# Minibinder variants against a bacterial DUF86 domain-containing protein

Target sequence: MRRSFLLYLEDILESVNSILNYTGNLSFDELIIDKMRLDAIVRNFEIIGEASGKIPQDIKDKYSFIEWRKISDFRNVLAHEYFGIDYEIMWEIIKNKLPDLQKDTKSILEKEQ

Starting binder: STKKERQERAEKPLFASHAQVKAGVDAEHATLSSQLAAAQVLAAGGSGEGKKAVKKLKKQLVKLRRGFYPIQRKYARILAQILQ

The predicted pose of the binder on its target:
């Protein structure tokens, strides 16, 4: 029987992979002029936050090395509801946080299957 | 008036002003992106003029987007002062 939280972890991993693929080897300047790509990246951050919020607390406690609160808040951290997306913050999250999240989510999926 | 009512009165012109600036930036971005797409077609066909236009339009787009970020931060700082 498949545990339902594994579906949410798979959603997180898929969305992280999509963001990393859309970013690719682009520089910040190349990224910020591609509005369609930026919108796709932002949508995937929303998916990560939503899926992270559905992970049961006991799983979050077991894997407390992941900053679950910050992950669920990615959309809110990079966006002011009234002032739009701060793409410099988004860039920093992509470069400095997402590779570790990708690795950690993949590891959890391997352990819990 | 209450503190909440005073905050709302101060916030409304700020949000309207930011929305107007952002709308102008987004409209200029769309115009430059359309021009860039056209220049890219010419550059792909070997046009030297097209290649020069692609380079110029990309620089203009970067300048537009990077120029907006300080304005966005200014509005966020003013809002933070109002909510204090």
């Amino acid at each position: 029987m498949r545990r339902s939280f594994l579906l949410y972890l798979e959603d997180i991993l898929e969305s992280v992979n999509s963001i990393l693929n859309y970013t690719g080897n682009l520089s910040f300047d190349e990224l910020i002029i591609d509005k369609m790509r930026l919108d796709a990246i932002v949508r995937n951050f929303e998916i990560i936050g939503e899926a992270s919020g559905k992970i049961p607390q006991d799983i979050k406690d077991k894997y407390s090395f992941i900053e679950w609160r910050k992950i669920s808040d990615f959309r809110n951290v990079l966006a002011h509801e009234y002032f739009g997306i701060d793409y410099e913050i988004m860039w920093e999250i992509i470069k400095n946080k997402l590779p570790d999240l990708q690795k950690d989510t993949k590891s959890i999926l391997e352990k819990e299957q | 008036s209450t503190k909440k009512e005073r905050q709302e009165r101060a916030e409304k012109p700020l949000f309207a002003s930011h929305a107007q600036v952002k709308a102008g930036v987004d409209a200029e971005h769309a115009t430059l992106s359309s021009q860039l797409a056209a220049a890219q077609v010419l550059a792909a066909g070997g046009s030297g003029e097209g290649k020069k236009a692609v380079k110029k339009l990309k620089k203009q787009l970067v300048k537009l987007r990077r120029g907006f970020y300080p304005i966005q931060r200014k509005y966020a700082r003013i809002l933070a002062q109002i909510l204090q």

Every structure and binding outcome here came from a computed prediction, not a measurement.

## 1. Candidate L61F

L61, on the binder's second helix, rested against target I33. The L61F variant was predicted to bind worse than the starting baseline. It could not be placed reliably on the target, so crowding by the larger ring remained only a possible explanation.

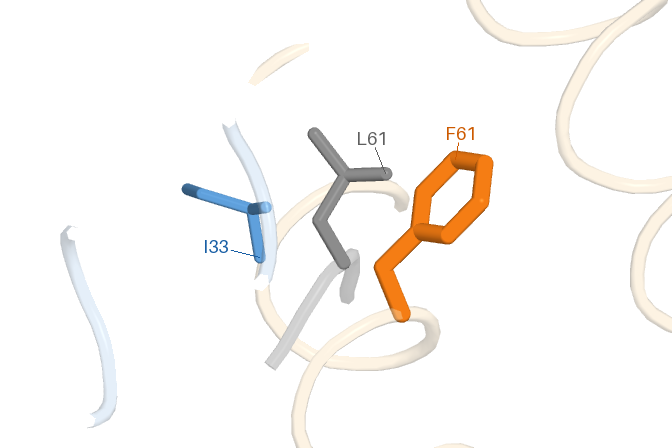
L61F beside target I33, with the old side chain in gray, the new one in orange and the target in blue. Each close-up shows one of several predicted models, with close polar atoms joined by dashes; the text counts only contacts that most of the models share.

## 2. Candidate F15I

F15, on the binder's first helix, touched target loop residues Y82 and F83. The prediction placed F15I far above the baseline, and the edit was kept. I15 touched only Y82, while binder Q72 lost its hydrogen bond to the target G84 backbone and binder A76 left target H80. These losses did not explain so large a gain.

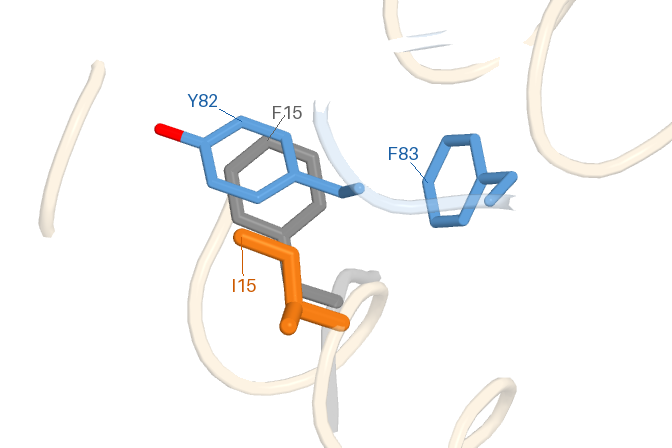
F15I with target Y82 and F83.

## 3. Candidate K58S

Binder K58, on the second helix, lay against target I33. Predicted binding decreased with K58S, so lysine stayed. Serine only grazed I33, suggesting that lysine's long hydrocarbon stem had usefully covered this nonpolar residue.

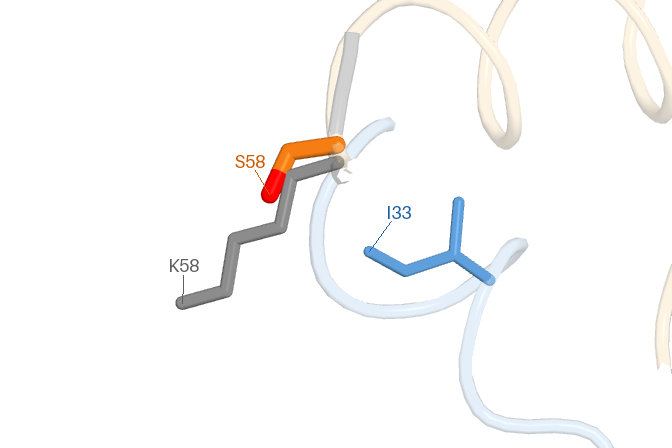
K58S with target I33.

## 4. Candidate Q72K

Binder Q72, on the second helix, touched target F83 and hydrogen-bonded to the backbone of F83 and I85. Here Q72K sharply lowered predicted binding and was dropped. No dependable bound structure emerged. Glutamine's neutral amide can both donate and accept hydrogen bonds, and a charged group that only donates probably matched the loop backbone poorly.

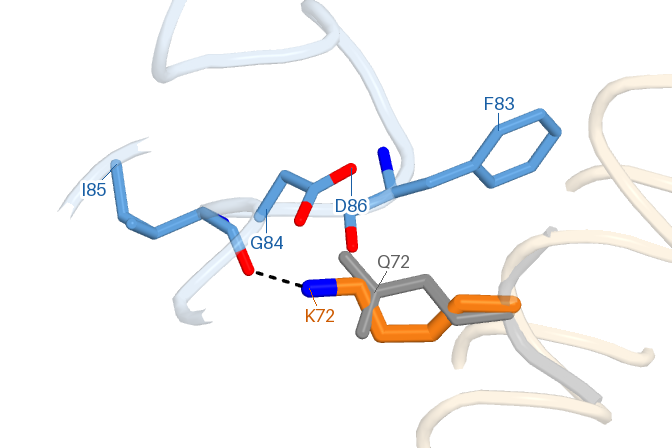
Q72K with target F83, G84, I85 and D86.

## 5. Candidate H18F

Binder H18, on the first helix, leaned on target F83 and hydrogen-bonded to its backbone. The H18F variant was predicted to bind better and became the baseline. F18 kept the F83 contact without the hydrogen bond, and binder A76 regained target H80. A nonpolar ring against F83 was apparently worth more than the polar bond.

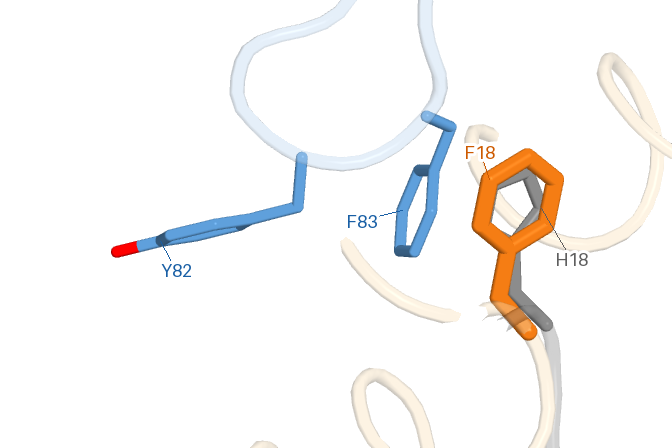
H18F with target Y82 and F83.

## 6. Candidate R65L

Binder R65, on the second helix, touched target I32 and hydrogen-bonded to its backbone. Modelling ranked R65L above the baseline, and the edit was carried forward. L65 contacted both I32 and I33, although binder H29 stopped packing against I33. Leucine likely suited these two greasy side chains on the target helix better than a charged residue did.

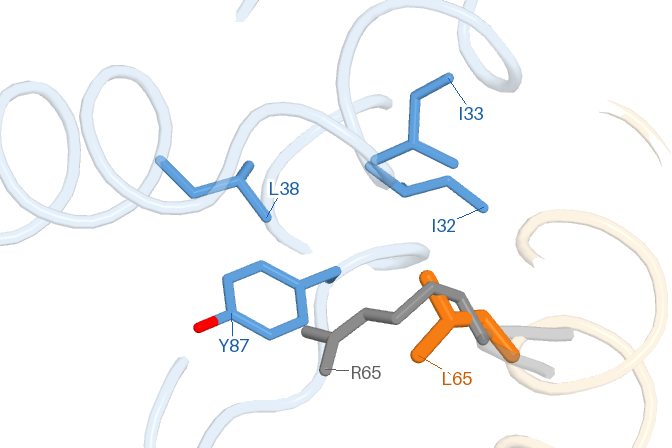
R65L with target I32, I33, L38 and Y87.

## 7. Candidate F18I

Binder F18 sat against target F83. The computed change for F18I was a large decrease in binding, so phenylalanine stayed. I18 still touched F83, while binder L14 lost that contact and binder A76 gained it. Since both histidine and phenylalanine are flat rings, shape probably mattered here, and hydrophobicity alone was not enough.

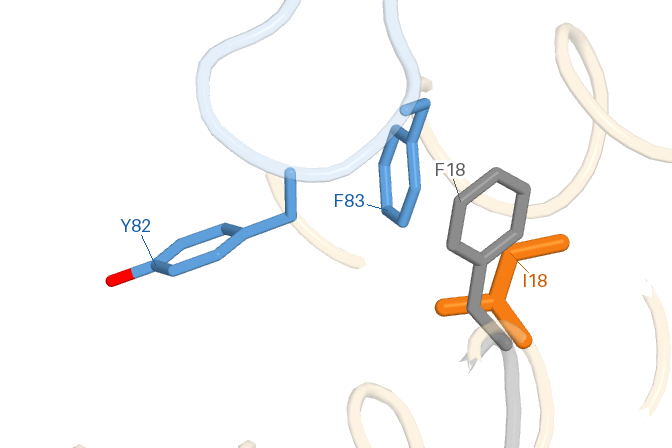
F18I with target Y82 and F83.

## 8. Candidate L65M

Binder L65 spanned target I32 and I33. Here L65M lowered predicted binding and was not kept. M65 reached only I32. Binder V62 picked up I33, and binder Y69 lost target E88. In these surroundings, flexible methionine may have fitted the isoleucine pair less snugly than branched leucine.

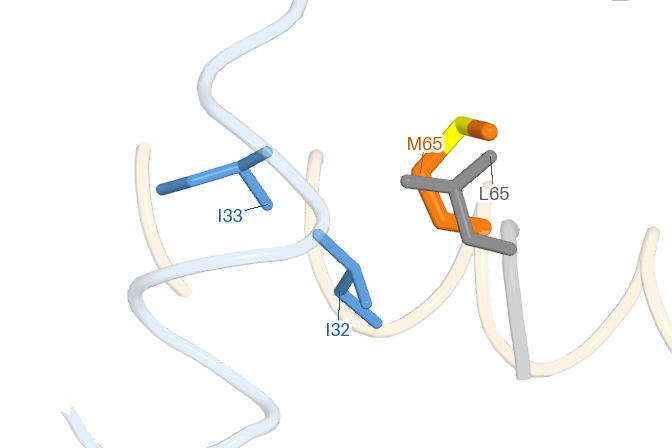
L65M with target I32 and I33.

## 9. Candidate Y69I

Binder Y69, on the second helix, contacted target F28, I32, Y87 and E88. The Y69I variant bound better in the prediction and became the baseline. I69 retained only E88, and binder Q72 no longer packed against target F83. The contacts did not account for the gain, though a smaller side chain may have let the helix settle more comfortably.

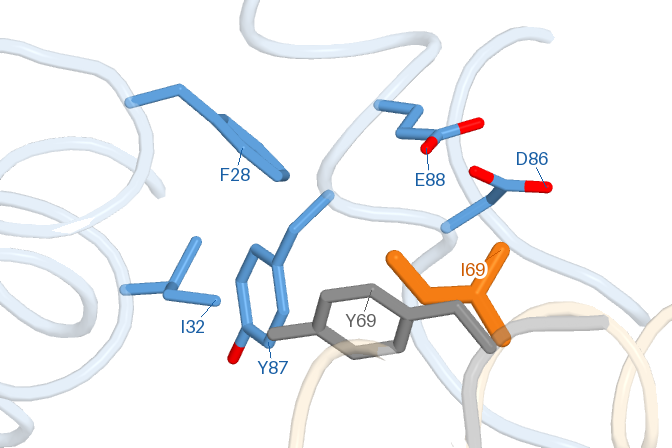
Y69I with target F28, I32, D86, Y87 and E88.

## 10. Candidate I15F

Binder I15 touched target Y82, and I15F restored the starting residue. The prediction put this candidate level with the baseline, so isoleucine stayed. F15 again reached both Y82 and F83. Isoleucine's earlier advantage thus seemed to depend on context: H18F, R65L and Y69I had since been added, and no candidate isolated which of them mattered.

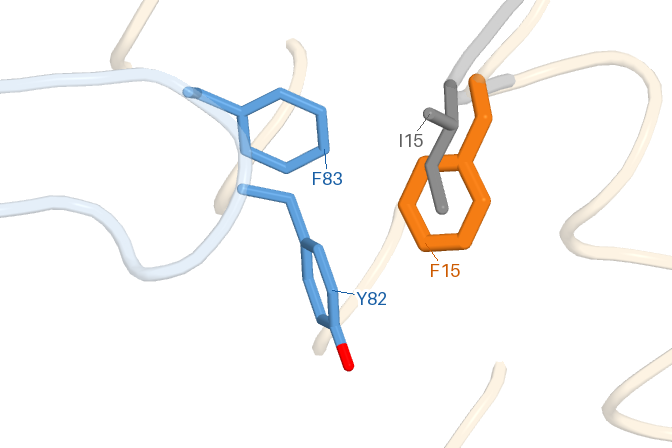
I15F with target Y82 and F83.

## 11. Candidate L79Q

Binder L79, late in the second helix, lay against target Y82 and F83. Predicted binding showed essentially no change with L79Q, and the baseline stood. Q79 kept F83, lost Y82 and hydrogen-bonded to target E81, while binder E11 came near the similarly negative E81. The new bond may have been offset by lost packing and repulsion.

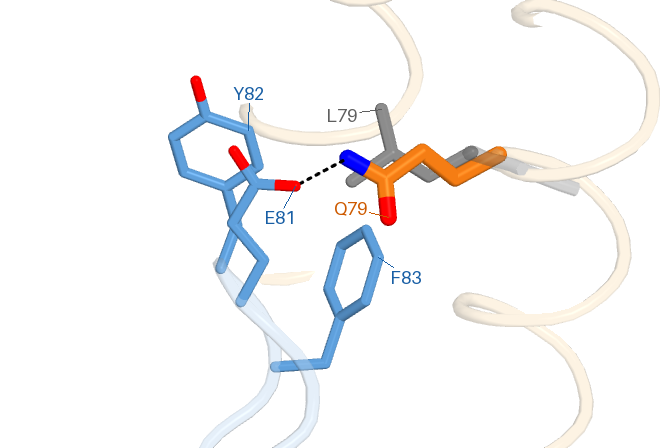
L79Q with target E81, Y82 and F83.

## 12. Candidate L42K

Binder L42, on the first helix, had no lasting contact with the target. Here L42K kept predicted binding steady and was not adopted. Lysine made no lasting contact either, which probably explained why the added charge mattered so little.

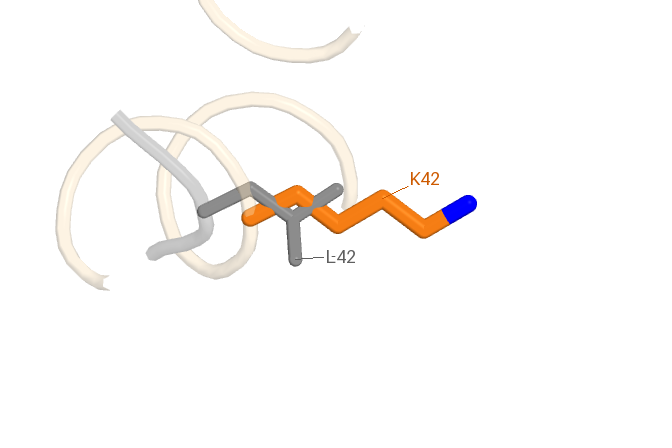
L42K, with no target residue near enough to draw.

## 13. Candidate L79F

Binder L79 still contacted target Y82 and F83. The L79F variant was predicted to bind about as well, and leucine stayed. F79 kept both contacts and added target H80, which binder A76 lost. The ring may simply have taken over a neighbor's role at a tolerant position.

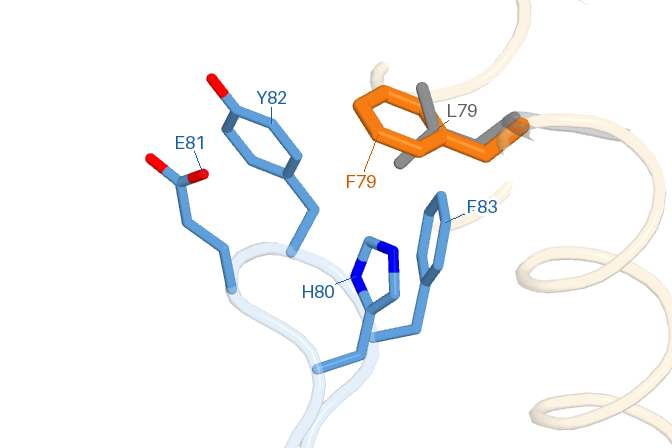
L79F with target H80, E81, Y82 and F83.

## 14. Candidate E11K

Binder E11, on the first helix, hydrogen-bonded to target Y82. Modelling placed E11K alongside the baseline, which was retained. K11 also bonded to Y82, and binder A76 lost target H80. Tyrosine can partner either a donor or an acceptor, which may be why the charge reversal was tolerated.

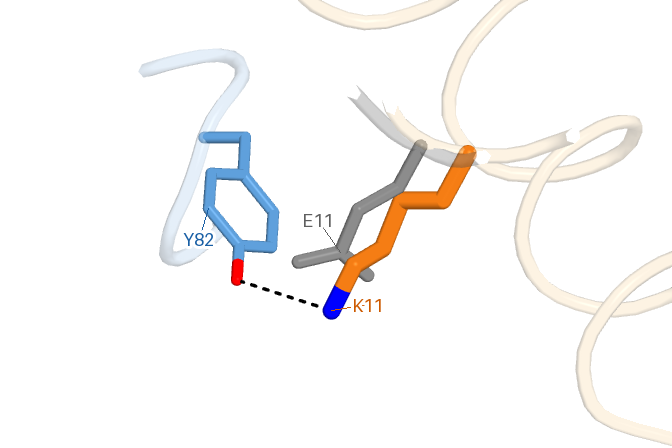
E11K with target Y82.

## 15. Candidate L65M with I69 present

Binder L65 touched target I32 and I33, and L65M was now applied to the baseline carrying Y69I. The computed change in binding was negligible, so leucine stayed. M65 reached target I32, I33 and Y87. Binder H29 hydrogen-bonded to the I33 backbone and touched target K35, while binder K22 came near that same positive residue. Removing the bulky tyrosine one helical turn away may have made room for methionine.

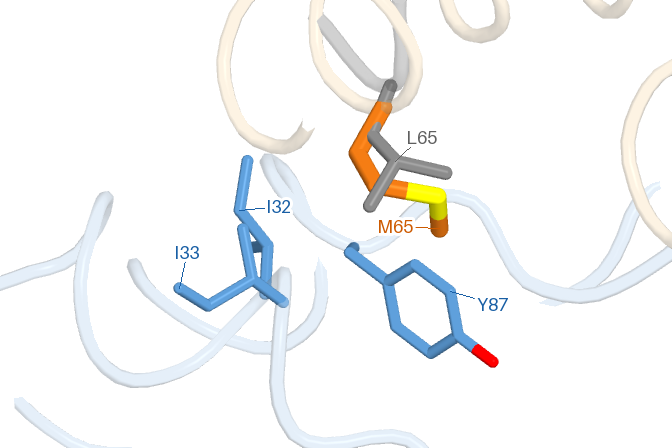
L65M with target I32, I33 and Y87.

## 16. Candidate Q72R

Binder Q72 hydrogen-bonded to the target backbone at F83 and I85. Here Q72R lowered predicted binding and was dropped. R72 bonded to the backbone of F83 and G84, lay along target F83 through D86, and formed a salt bridge with D86. Binder I69 gained target F28, and binder A76 lost target H80. As with lysine, a long cation seemed a poor substitute for the amide, perhaps because the I85 bond was lost.

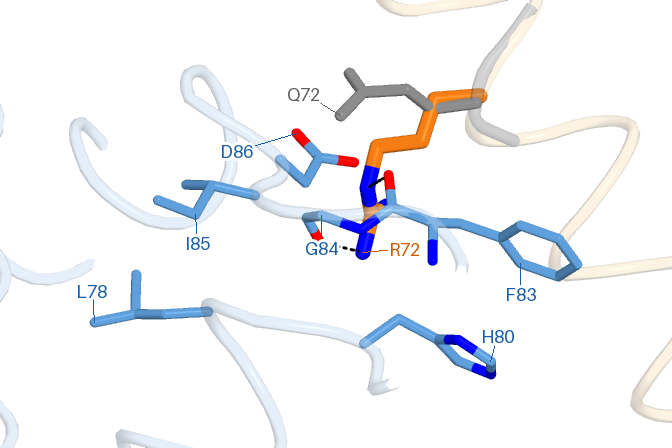
Q72R with target H80, F83, G84, I85 and D86.

## Best design and what the target favored

The best design was candidate 9, carrying F15I, H18F, R65L and Y69I. It was predicted to bind far better than the start, and its interface was modelled with confidence.

Final binder: STKKERQERAEKPLIASFAQVKAGVDAEHATLSSQLAAAQVLAAGGSGEGKKAVKKLKKQLVKLLRGFIPIQRKYARILAQILQ

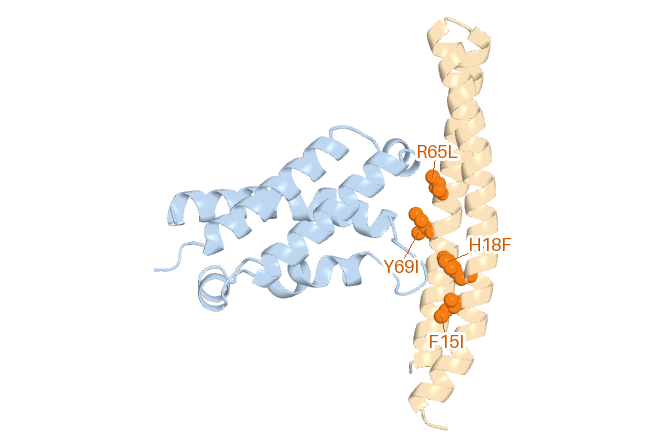
The final complex, with the target in pale blue, the binder in pale orange and side chains that differ from the start as orange spheres.

At the target loop, the predictions favored phenylalanine at binder position 18 against target F83, and glutamine at 72 bonding to the backbone of F83 and I85. Binder L14, I15, Y75 and L79 completed the cover over target Y82 and F83, although isoleucine's advantage at 15 depended on context.

At target I32 and I33, they favored aliphatic packing from binder L61, L65 and the long stem of K58. Isoleucine was preferred to tyrosine at nearby position 69. Salt bridges joined binder R66 to target D29 and binder R73 to target D86 and E88, but no edit tested their value. Binder positions 11, 42 and 79 tolerated the substitutions tried.

The predictions argued against a positive charge at binder position 72, isoleucine at 18, phenylalanine at 61 and serine at 58, while methionine at 65 was at best neutral. Overall, they favored side chains of suitable shape and polarity over those that merely touched more of the target.